Mutating an antibody Fv against a coil containing protein

The target is a coil containing protein from unclassified Caudoviricetes.

Target sequence: MQHYFGKVGTNQLTSNRTGVCPEGFVPTKGNQKPPFDEWELSSDGSFIEIKKSNGELFAEEMTSLNDKHYQDVLDATNSYNIAKARDGSTETEKVIAARAKLADIDTQYEVDQLAIINKYYGA

Starting Fv, with VH and VL each numbered sequentially: VH: EVKLQQSGAELVKPGASVKLSCTASGFTDKQYNIHWVKQRPGQGLEWIGRIRPLSLVAKYDPKFQGKATITVDMYSNIAYLRLTSLTSEDTAVYYCGRSDFFDRIDLWGAGTTVTVSS VL: DIELTQSPSSVPVTLGESVSISCRSSTSLSSSGKLSALYWFLQRPGQSPQLLIYYTKLLYSGVSDRFSGSGSGTDFTLRISRVEAGDFGVYYCLQRQVGLYTFGSGTKLEIK

In silico complex, binder last:
């Protein structure tokens, strides 16, 4: 029979078959494993679920979108940086296509932004 | 401290060009946009355009196509507004504004007065 | 071209009273949901604009909850309850659509 022990105020878990509680740990309530993906142990050995607020989830989605946009812009400019449109520059099909691709990335970013805003604040 | 410092007042003749600057300081992230906004004496705000320094993509209100050019020097964090073929209609205060990654224009410069005088 | 028309163009208000300011778009401001990319600014005399409301109804950090925004489609409203001395100036709506921005015509809030 496995005996489960956790460190109060943390997500640290250990177990053994002897039932001897390690120093700095307490037995889990009812000898249970954590029933949550994100948790910490309370002083009585029960599990407290760590839930993200809507504000935290919003910030995570916005950060992920911003990171994707940053990467998409870098990827799009790698092939076309040399052939950039400049004041007085002759436009070629490659320069026009590169400018259009960057503009499309920015437009999609604005669409995705508004979708995330509505997901968390539009209800 | 995050701020936008705008260049000083300009007195220019009709037909000339002028280049205004907006220096961003104290910024800790790379994903911001610079907007330029015009306000004629006693009139409302007019959006000229914006540039995304990350992508170097500028967009303009159609009324300012050919009149205004927005650029940025990413190394110095200076944005520029160039106005050409100046007329009395271009006499205004010109503001720069920063929008964050929520596209909120939440930081503004003090404005630069341009006076076009014959 | 999108036009934002604000009404009234000027409104005298007594301190402590409430007021509503309208912003009407010439075309529907599309969104995937209830909120549009519609912003509200205050410009006090001799000052730069300052942000109050973003995405129709979200209060900017440090802005009093006496301010509230609402609306959808073509019609948007800024409401100011218990008007204070610092609220006087010109209010502008701003919309973003397809990467382009347009300011409203402005509404001047004056002491009665």
């Amino acid at each position: 029979m496995q005996h489960y022990f956790g460190k109060v105020g943390t997500n640290q878990l250990t177990s053994n078959r002897t039932g001897v509680c390690p120093e700095g740990f307490v037995p889990t309530k009812g000898n249970q494993k954590p029933p949550f993906d994100e948790w910490e142990l309370s002083s009585d050995g029960s599990f407290i679920e760590i839930k993200k607020s809507n504000g935290e989830l919003f910030a995570e989605e916005m950060t992920s979108l911003n990171d994707k946009h940053y990467q998409d812009v870098l990827d799009a400019t790698n092939s076309y940086n040399i052939a950039k449109a400049r004041d007085g520059s002759t436009e070629t099909e490659k320069v026009i296509a590169a400018r259009a691709k960057l503009a499309d990335i920015d437009t999609q970013y604005e669409v995705d932004q508004l979708a995330i805003i509505n997901k968390y604040y539009g209800a | 401290e995050v701020k936008l410092q705008q260049s000083g007042a300009e007195l220019v003749k009709p037909g000339a060009s002028v280049k205004l600057s907006c220096t961003a300081s104290g910024f800790t992230d790379k994903q911001y946009n610079i907007h330029w906004v015009k306000q004629r004496p006693g009139q409302g705000l007019e959006w000229i355009g914006r540039i995304r320094p990350l992508s170097l993509v500028a967009k303009y209100d159609p009324k300012f196509q050919g009149k205004a050019t927005i650029t940025v020097d990413m190394y110095s964090n200076i944005a520029y507004l160039r106005l050409t073929s100046l007329t009395s209609e271009d006499t205004a205060v010109y503001y720069c504004g920063r929008s964050d990654f929520f596209d909120r224009i939440d930081l503004w410069g003090a404005g630069t007065t341009v006076t076009v005088s014959s | 071209d999108i036009e934002l028309t604000q009404s009234p163009s000027s409104v005298p208000v007594t301190l402590g009273e409430s007021v509503s300011i309208s912003c009407r778009s010439s075309t529907s401001l599309s969104s995937s949901g209830k909120l549009s990319a519609l912003y509200w600014f205050l410009q006090r005399p001799g000052q730069s604009p300052q942000l109050l409301i973003y995405y129709t109804k979200l209060l900017y950090s440090g802005v009093s909850d006496r301010f509230s925004g609402s609306g959808s489609g073509t019609d948007f409203t800024l409401r100011i309850s218990r008007v204070e001395a610092g609220d006087f100036g010109v209010y502008y709506c701003l919309q973003r659509q397809v990467g382009l921005y347009t300011f409203g015509s402005g509404t001047k809030l004056e002491i009665k």

The structures and every change in binding described here come from prediction, not from measurement.

With VL S30→L/K34→L, predicted affinity is about the same. VL S30 only grazes target L114, whereas leucine rests against E110, V111 and L114. VL position 34 hydrogen bonds to target N118 through its backbone, so that bond survives the swap. Some VH contacts come and go, and the added packing brings no net gain. The starting Fv remains the parent sequence.

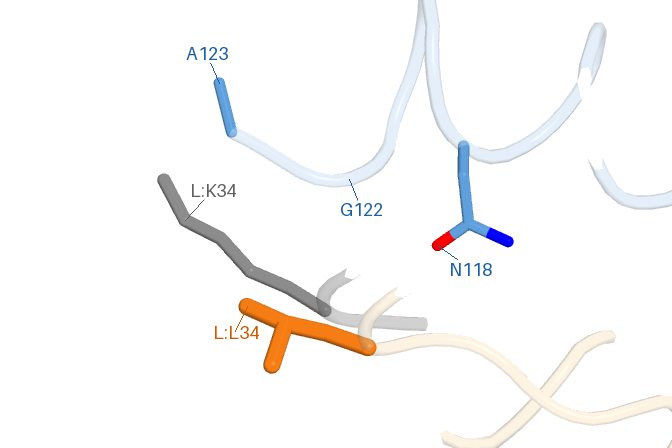
VL K34→L beside target N118, G122 and A123, with the old side chain in gray, the new one in orange and the target in blue. Only one of the repeated predictions is pictured each time, with dashes for its possible hydrogen bonds; the description keeps to bonds found in a majority of the models.

VH K30→R/VL S32→G comes out level in the prediction and is not kept. Neither lysine nor arginine at VH 30 holds a steady contact. Glycine removes the light touch of VL S32 on target L114, A115 and N118, which seems to matter little.

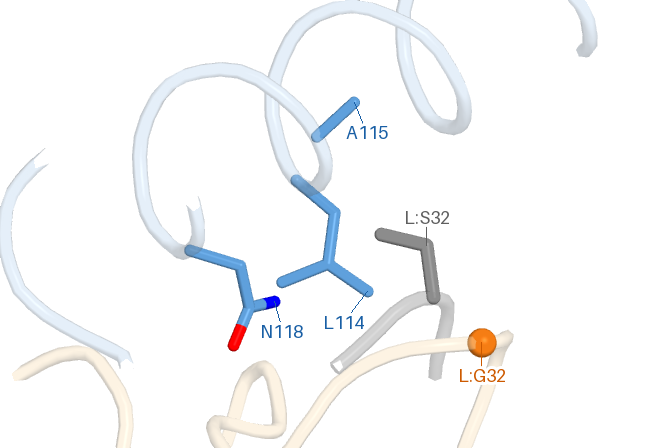
VL S32→G with target L114, A115 and N118.

The mutant VH K30→R/VL L29→R is also expected to bind much like the parent sequence. Neither position engages the target before or after, so the new arginines have no partner. VL K57 picks up a hydrogen bond to the backbone of target Y121, while VL K34 loses its bond to N118.

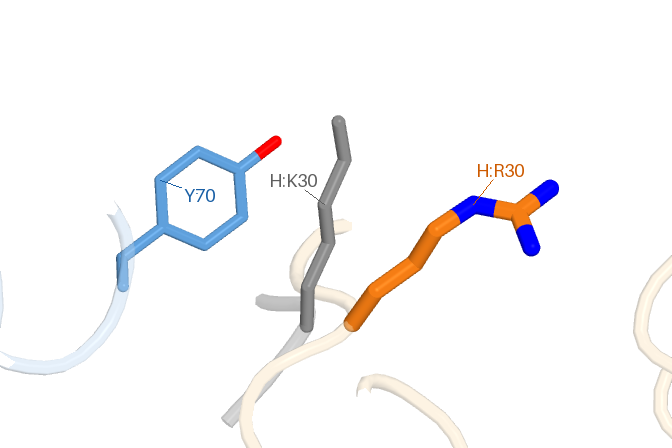
VH K30→R near target Y70.

For VL S32→F/G99→R, the predicted effect is negative. The mutant cannot be placed on the target with confidence, so there are no new contacts to read. In the parent sequence, VL S32 skims target L114, A115 and N118, and the backbone of VL G99 hydrogen bonds to target E110. Large side chains may not fit there, though either mutation could be responsible.

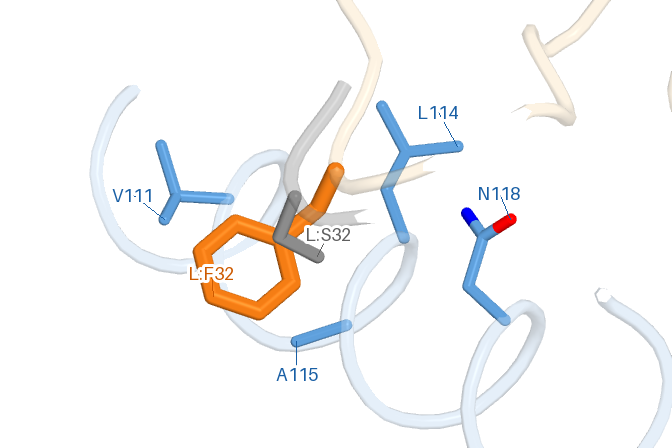
VL S32→F with target V111, L114, A115 and N118.

VH S55→L/VL R96→M is expected to be a weaker binder, again without a reliable pose. VH S55 hydrogen bonds to target D106, and VL R96 lies against target E110 while hydrogen bonding to Q113. Leucine and methionine cannot donate such side-chain bonds. That is a plausible cause, but the two mutations cannot be separated.

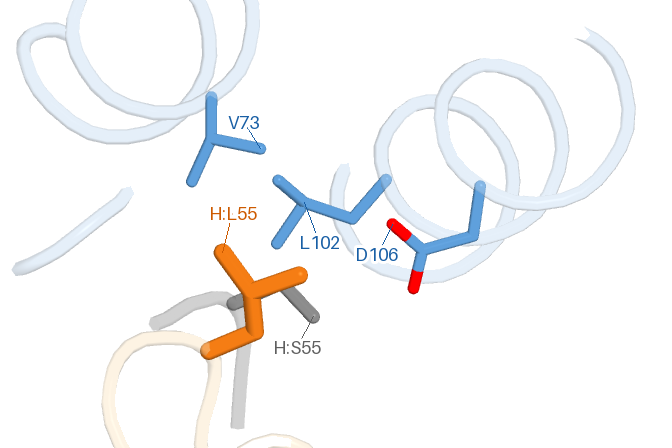
VH S55→L, laid onto the parent sequence's pose, with target V73, L102 and D106.

VH R52→F/F101→H leaves predicted affinity roughly unchanged. VH R52 forms salt bridges with target D106 and E110, whereas phenylalanine just brushes D106. Histidine at VH 101 keeps the backbone bond to target Q113 but loses the one to Y109, along with the packing on M62 and N66. The contacts don't explain why these losses are tolerated.

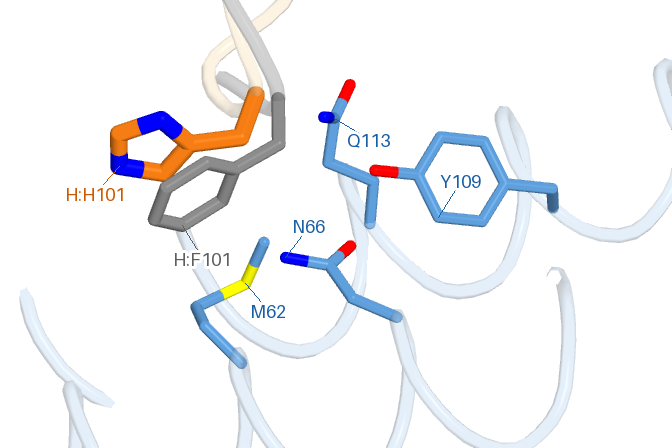
VH F101→H with target M62, N66, Y109 and Q113.

The predicted effect of VH R52→L/VL L35→M is neutral. Leucine at VH 52 gives up the salt bridges and only grazes target V73. Methionine at VL 35 still covers target Y121 and G122 and reaches I117, but loses the packing and backbone bond to N118. VH D103 also no longer sits close to target E110, and relief from that like-charge pairing may offset the losses.

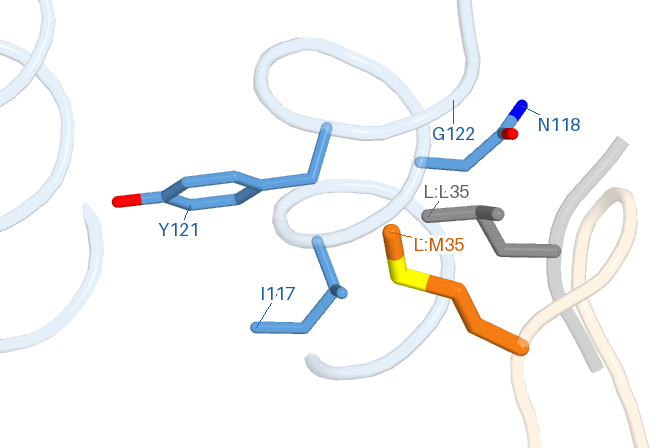
VL L35→M with target I117, N118, Y121 and G122.

VH K30→V/Q31→H ties with the parent sequence in the prediction. Valine brings VH 30 into contact with target Y70. Histidine keeps the glutamine's contact with Y70 and its bond to the backbone of target N66, and adds packing on N66 and H69 plus a hydrogen bond to H69. More contact here apparently does not translate into higher predicted affinity.

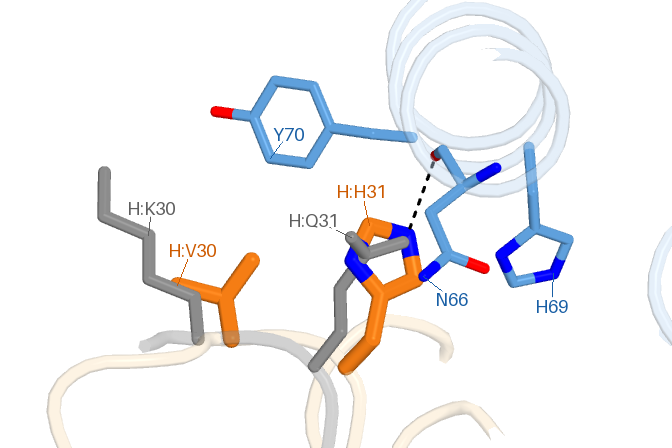
VH Q31→H and K30→V with target N66, H69 and Y70.

With VH R52→L/V57→S, there is little predicted change. The VH R52 salt bridges again give way to a faint touch on target V73, and serine loses the hydrophobic contact that VH V57 makes with target L102. Once more VH D103 is no longer near target E110, which might compensate.

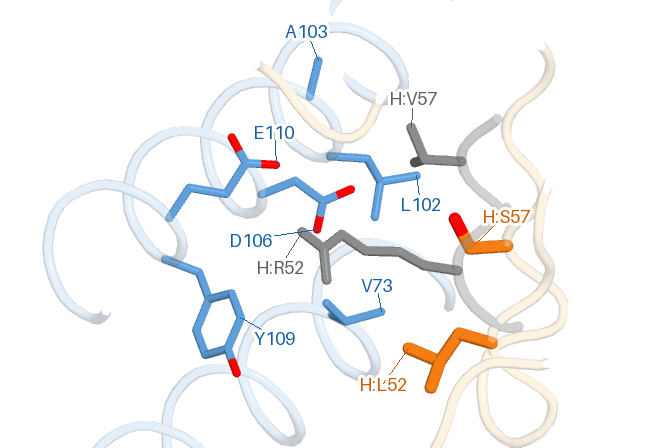
VH R52→L and V57→S with target V73, L102, A103, D106, Y109 and E110.

VH K30→R/R52→Y comes out neither ahead nor behind in the prediction. Arginine at VH 30 still finds no partner. Tyrosine leaves target D106 and E110 to lie on H69 and V73, while VH L54 loses V73 and the VH D103 pairing with E110 disappears. Since phenylalanine, leucine and tyrosine are all tolerated, VH R52 looks dispensable in this parent sequence.

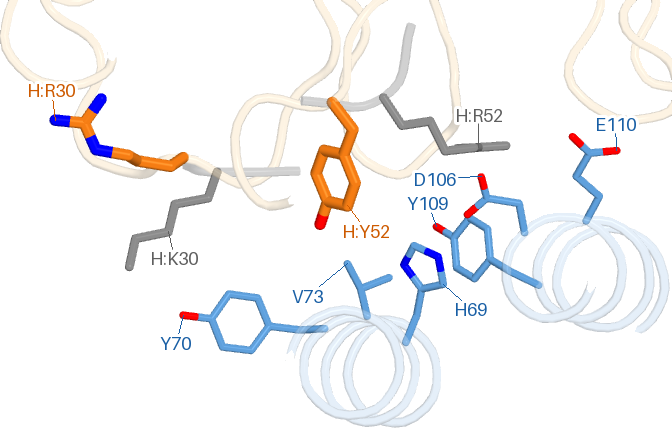
VH R52→Y and K30→R with target H69, Y70, V73, D106, Y109 and E110.

Predicted affinity holds steady for VH Q31→R/F101→K. Arginine stays on target Y70 and trades the bond to the N66 backbone for packing on N66 and a salt bridge with D67. Lysine at VH 101 loses target M62 but retains N66 and the backbone bonds to Y109 and Q113, which need no aromatic ring. The parent sequence is still the starting Fv.

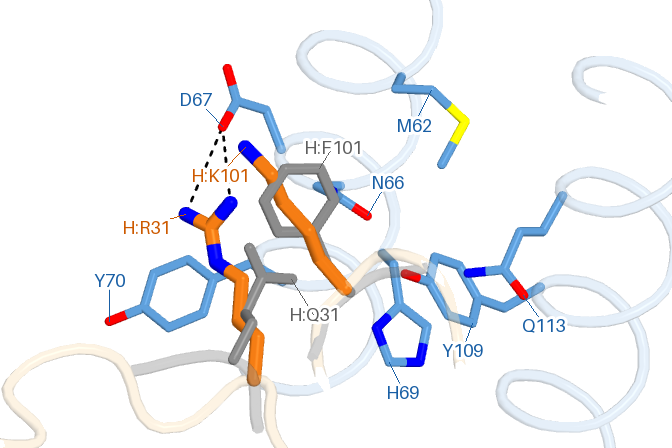
VH F101→K and Q31→R with target M62, N66, D67, H69, Y70, Y109 and Q113.

VH F102→Y/D103→L comes out ahead in the prediction. Tyrosine sits on target F58 and M62 just as phenylalanine does. The bigger change in contacts is at VH 103, where an aspartate close to target E110 becomes a leucine nestled against Y109, E110 and Q113. Replacing charge repulsion with packing is the likely explanation, although neither mutation is tested alone. This mutant becomes the parent sequence.

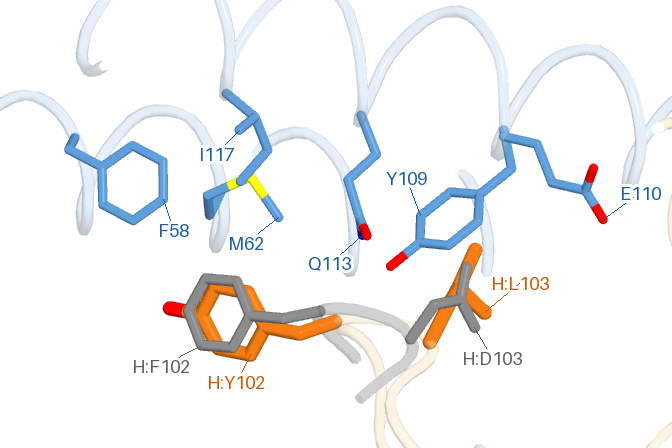
VH F102→Y and D103→L with target F58, M62, Y109, E110, Q113 and I117.

On that background, VL Q97→T/Y101→R is expected to be a stronger binder. Neither original residue makes steady contact. Threonine lightly touches target E110 and L114, and arginine forms a salt bridge with E110. The pose shifts, so that VH R50 and R52 also pair with E110, while VH Q31 lets go of target N66 and Y70. Surrounding the glutamate with positive charge probably helps, though the gain belongs to the two mutations together. Both are carried forward.

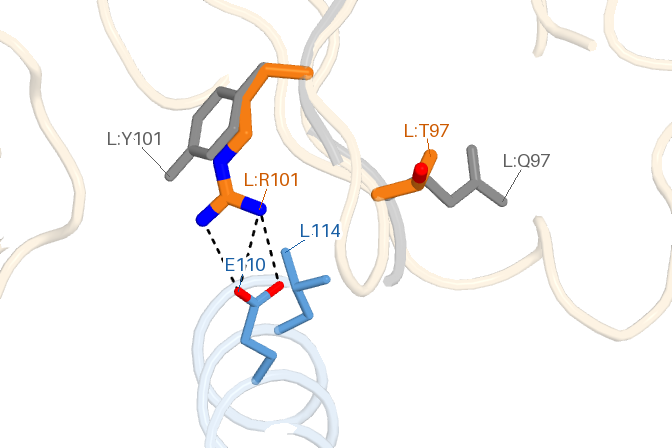
VL Q97→T and Y101→R with target E110 and L114, the old binder laid onto the new pose.

Predicted affinity is lower for VH F101→S/L103→K. Serine keeps target N66 and gains a backbone bond to Y109, but loses M62. Lysine lies on target Y109 instead of leucine's Q113 and I117. The pose moves again, restoring contact with target Y70 but breaking the VH R50 and R52 salt bridges to E110. Histidine and lysine at VH 101 also lose M62 without a predicted penalty, which casts suspicion on L103→K, though those mutants have a different parent sequence. Neither mutation is kept.

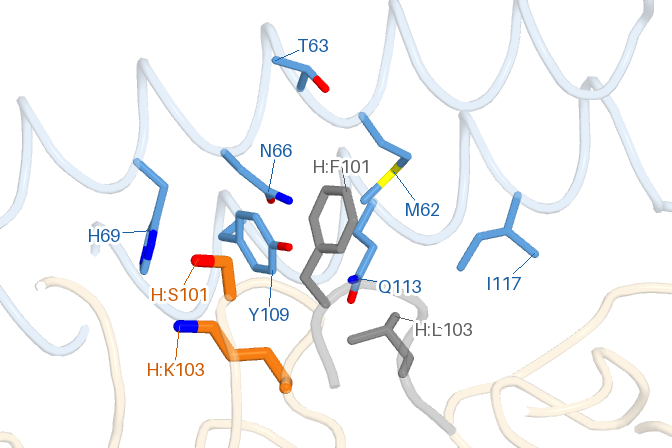
VH F101→S and L103→K with target M62, T63, N66, H69, Y109, Q113 and I117.

The best design overall carries VH F102→Y/D103→L and VL Q97→T/Y101→R. It is predicted to bind far better than the starting Fv, with moderate confidence in the modelled interface.

Final sequence: VH: EVKLQQSGAELVKPGASVKLSCTASGFTDKQYNIHWVKQRPGQGLEWIGRIRPLSLVAKYDPKFQGKATITVDMYSNIAYLRLTSLTSEDTAVYYCGRSDFYLRIDLWGAGTTVTVSS VL: DIELTQSPSSVPVTLGESVSISCRSSTSLSSSGKLSALYWFLQRPGQSPQLLIYYTKLLYSGVSDRFSGSGSGTDFTLRISRVEAGDFGVYYCLQRTVGLRTFGSGTKLEIK

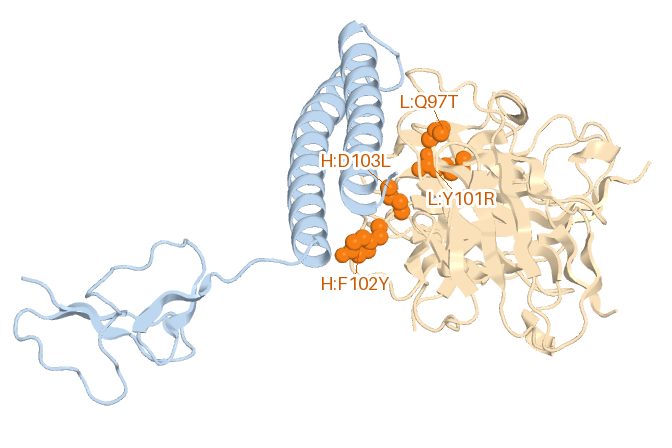
The whole final complex, with the target in pale blue, the binder in pale orange and side chains that differ from the start as orange spheres.

The predictions favor positive charge around the target's acidic helix face. VH R50 and R52 pair with target D106 and E110, and VL R96 and R101 also pair with E110, backed by a backbone bond from VL G99. Beside this they favor hydrophobic and aromatic side chains: VH L103 on target Q113 and I117, VH Y102 on F58, and VL L35, Y55 and L58 along the stretch from L114 to Y121.

They argue against an acid at VH 103 and, on the evidence of paired mutations only, against serine and lysine at VH 101 and 103, bulky residues at VL 32 and 99, and nonpolar ones at VH 55 and VL 96. Extra contact around target N66 to Y70, or arginines with no partner, bring no predicted benefit.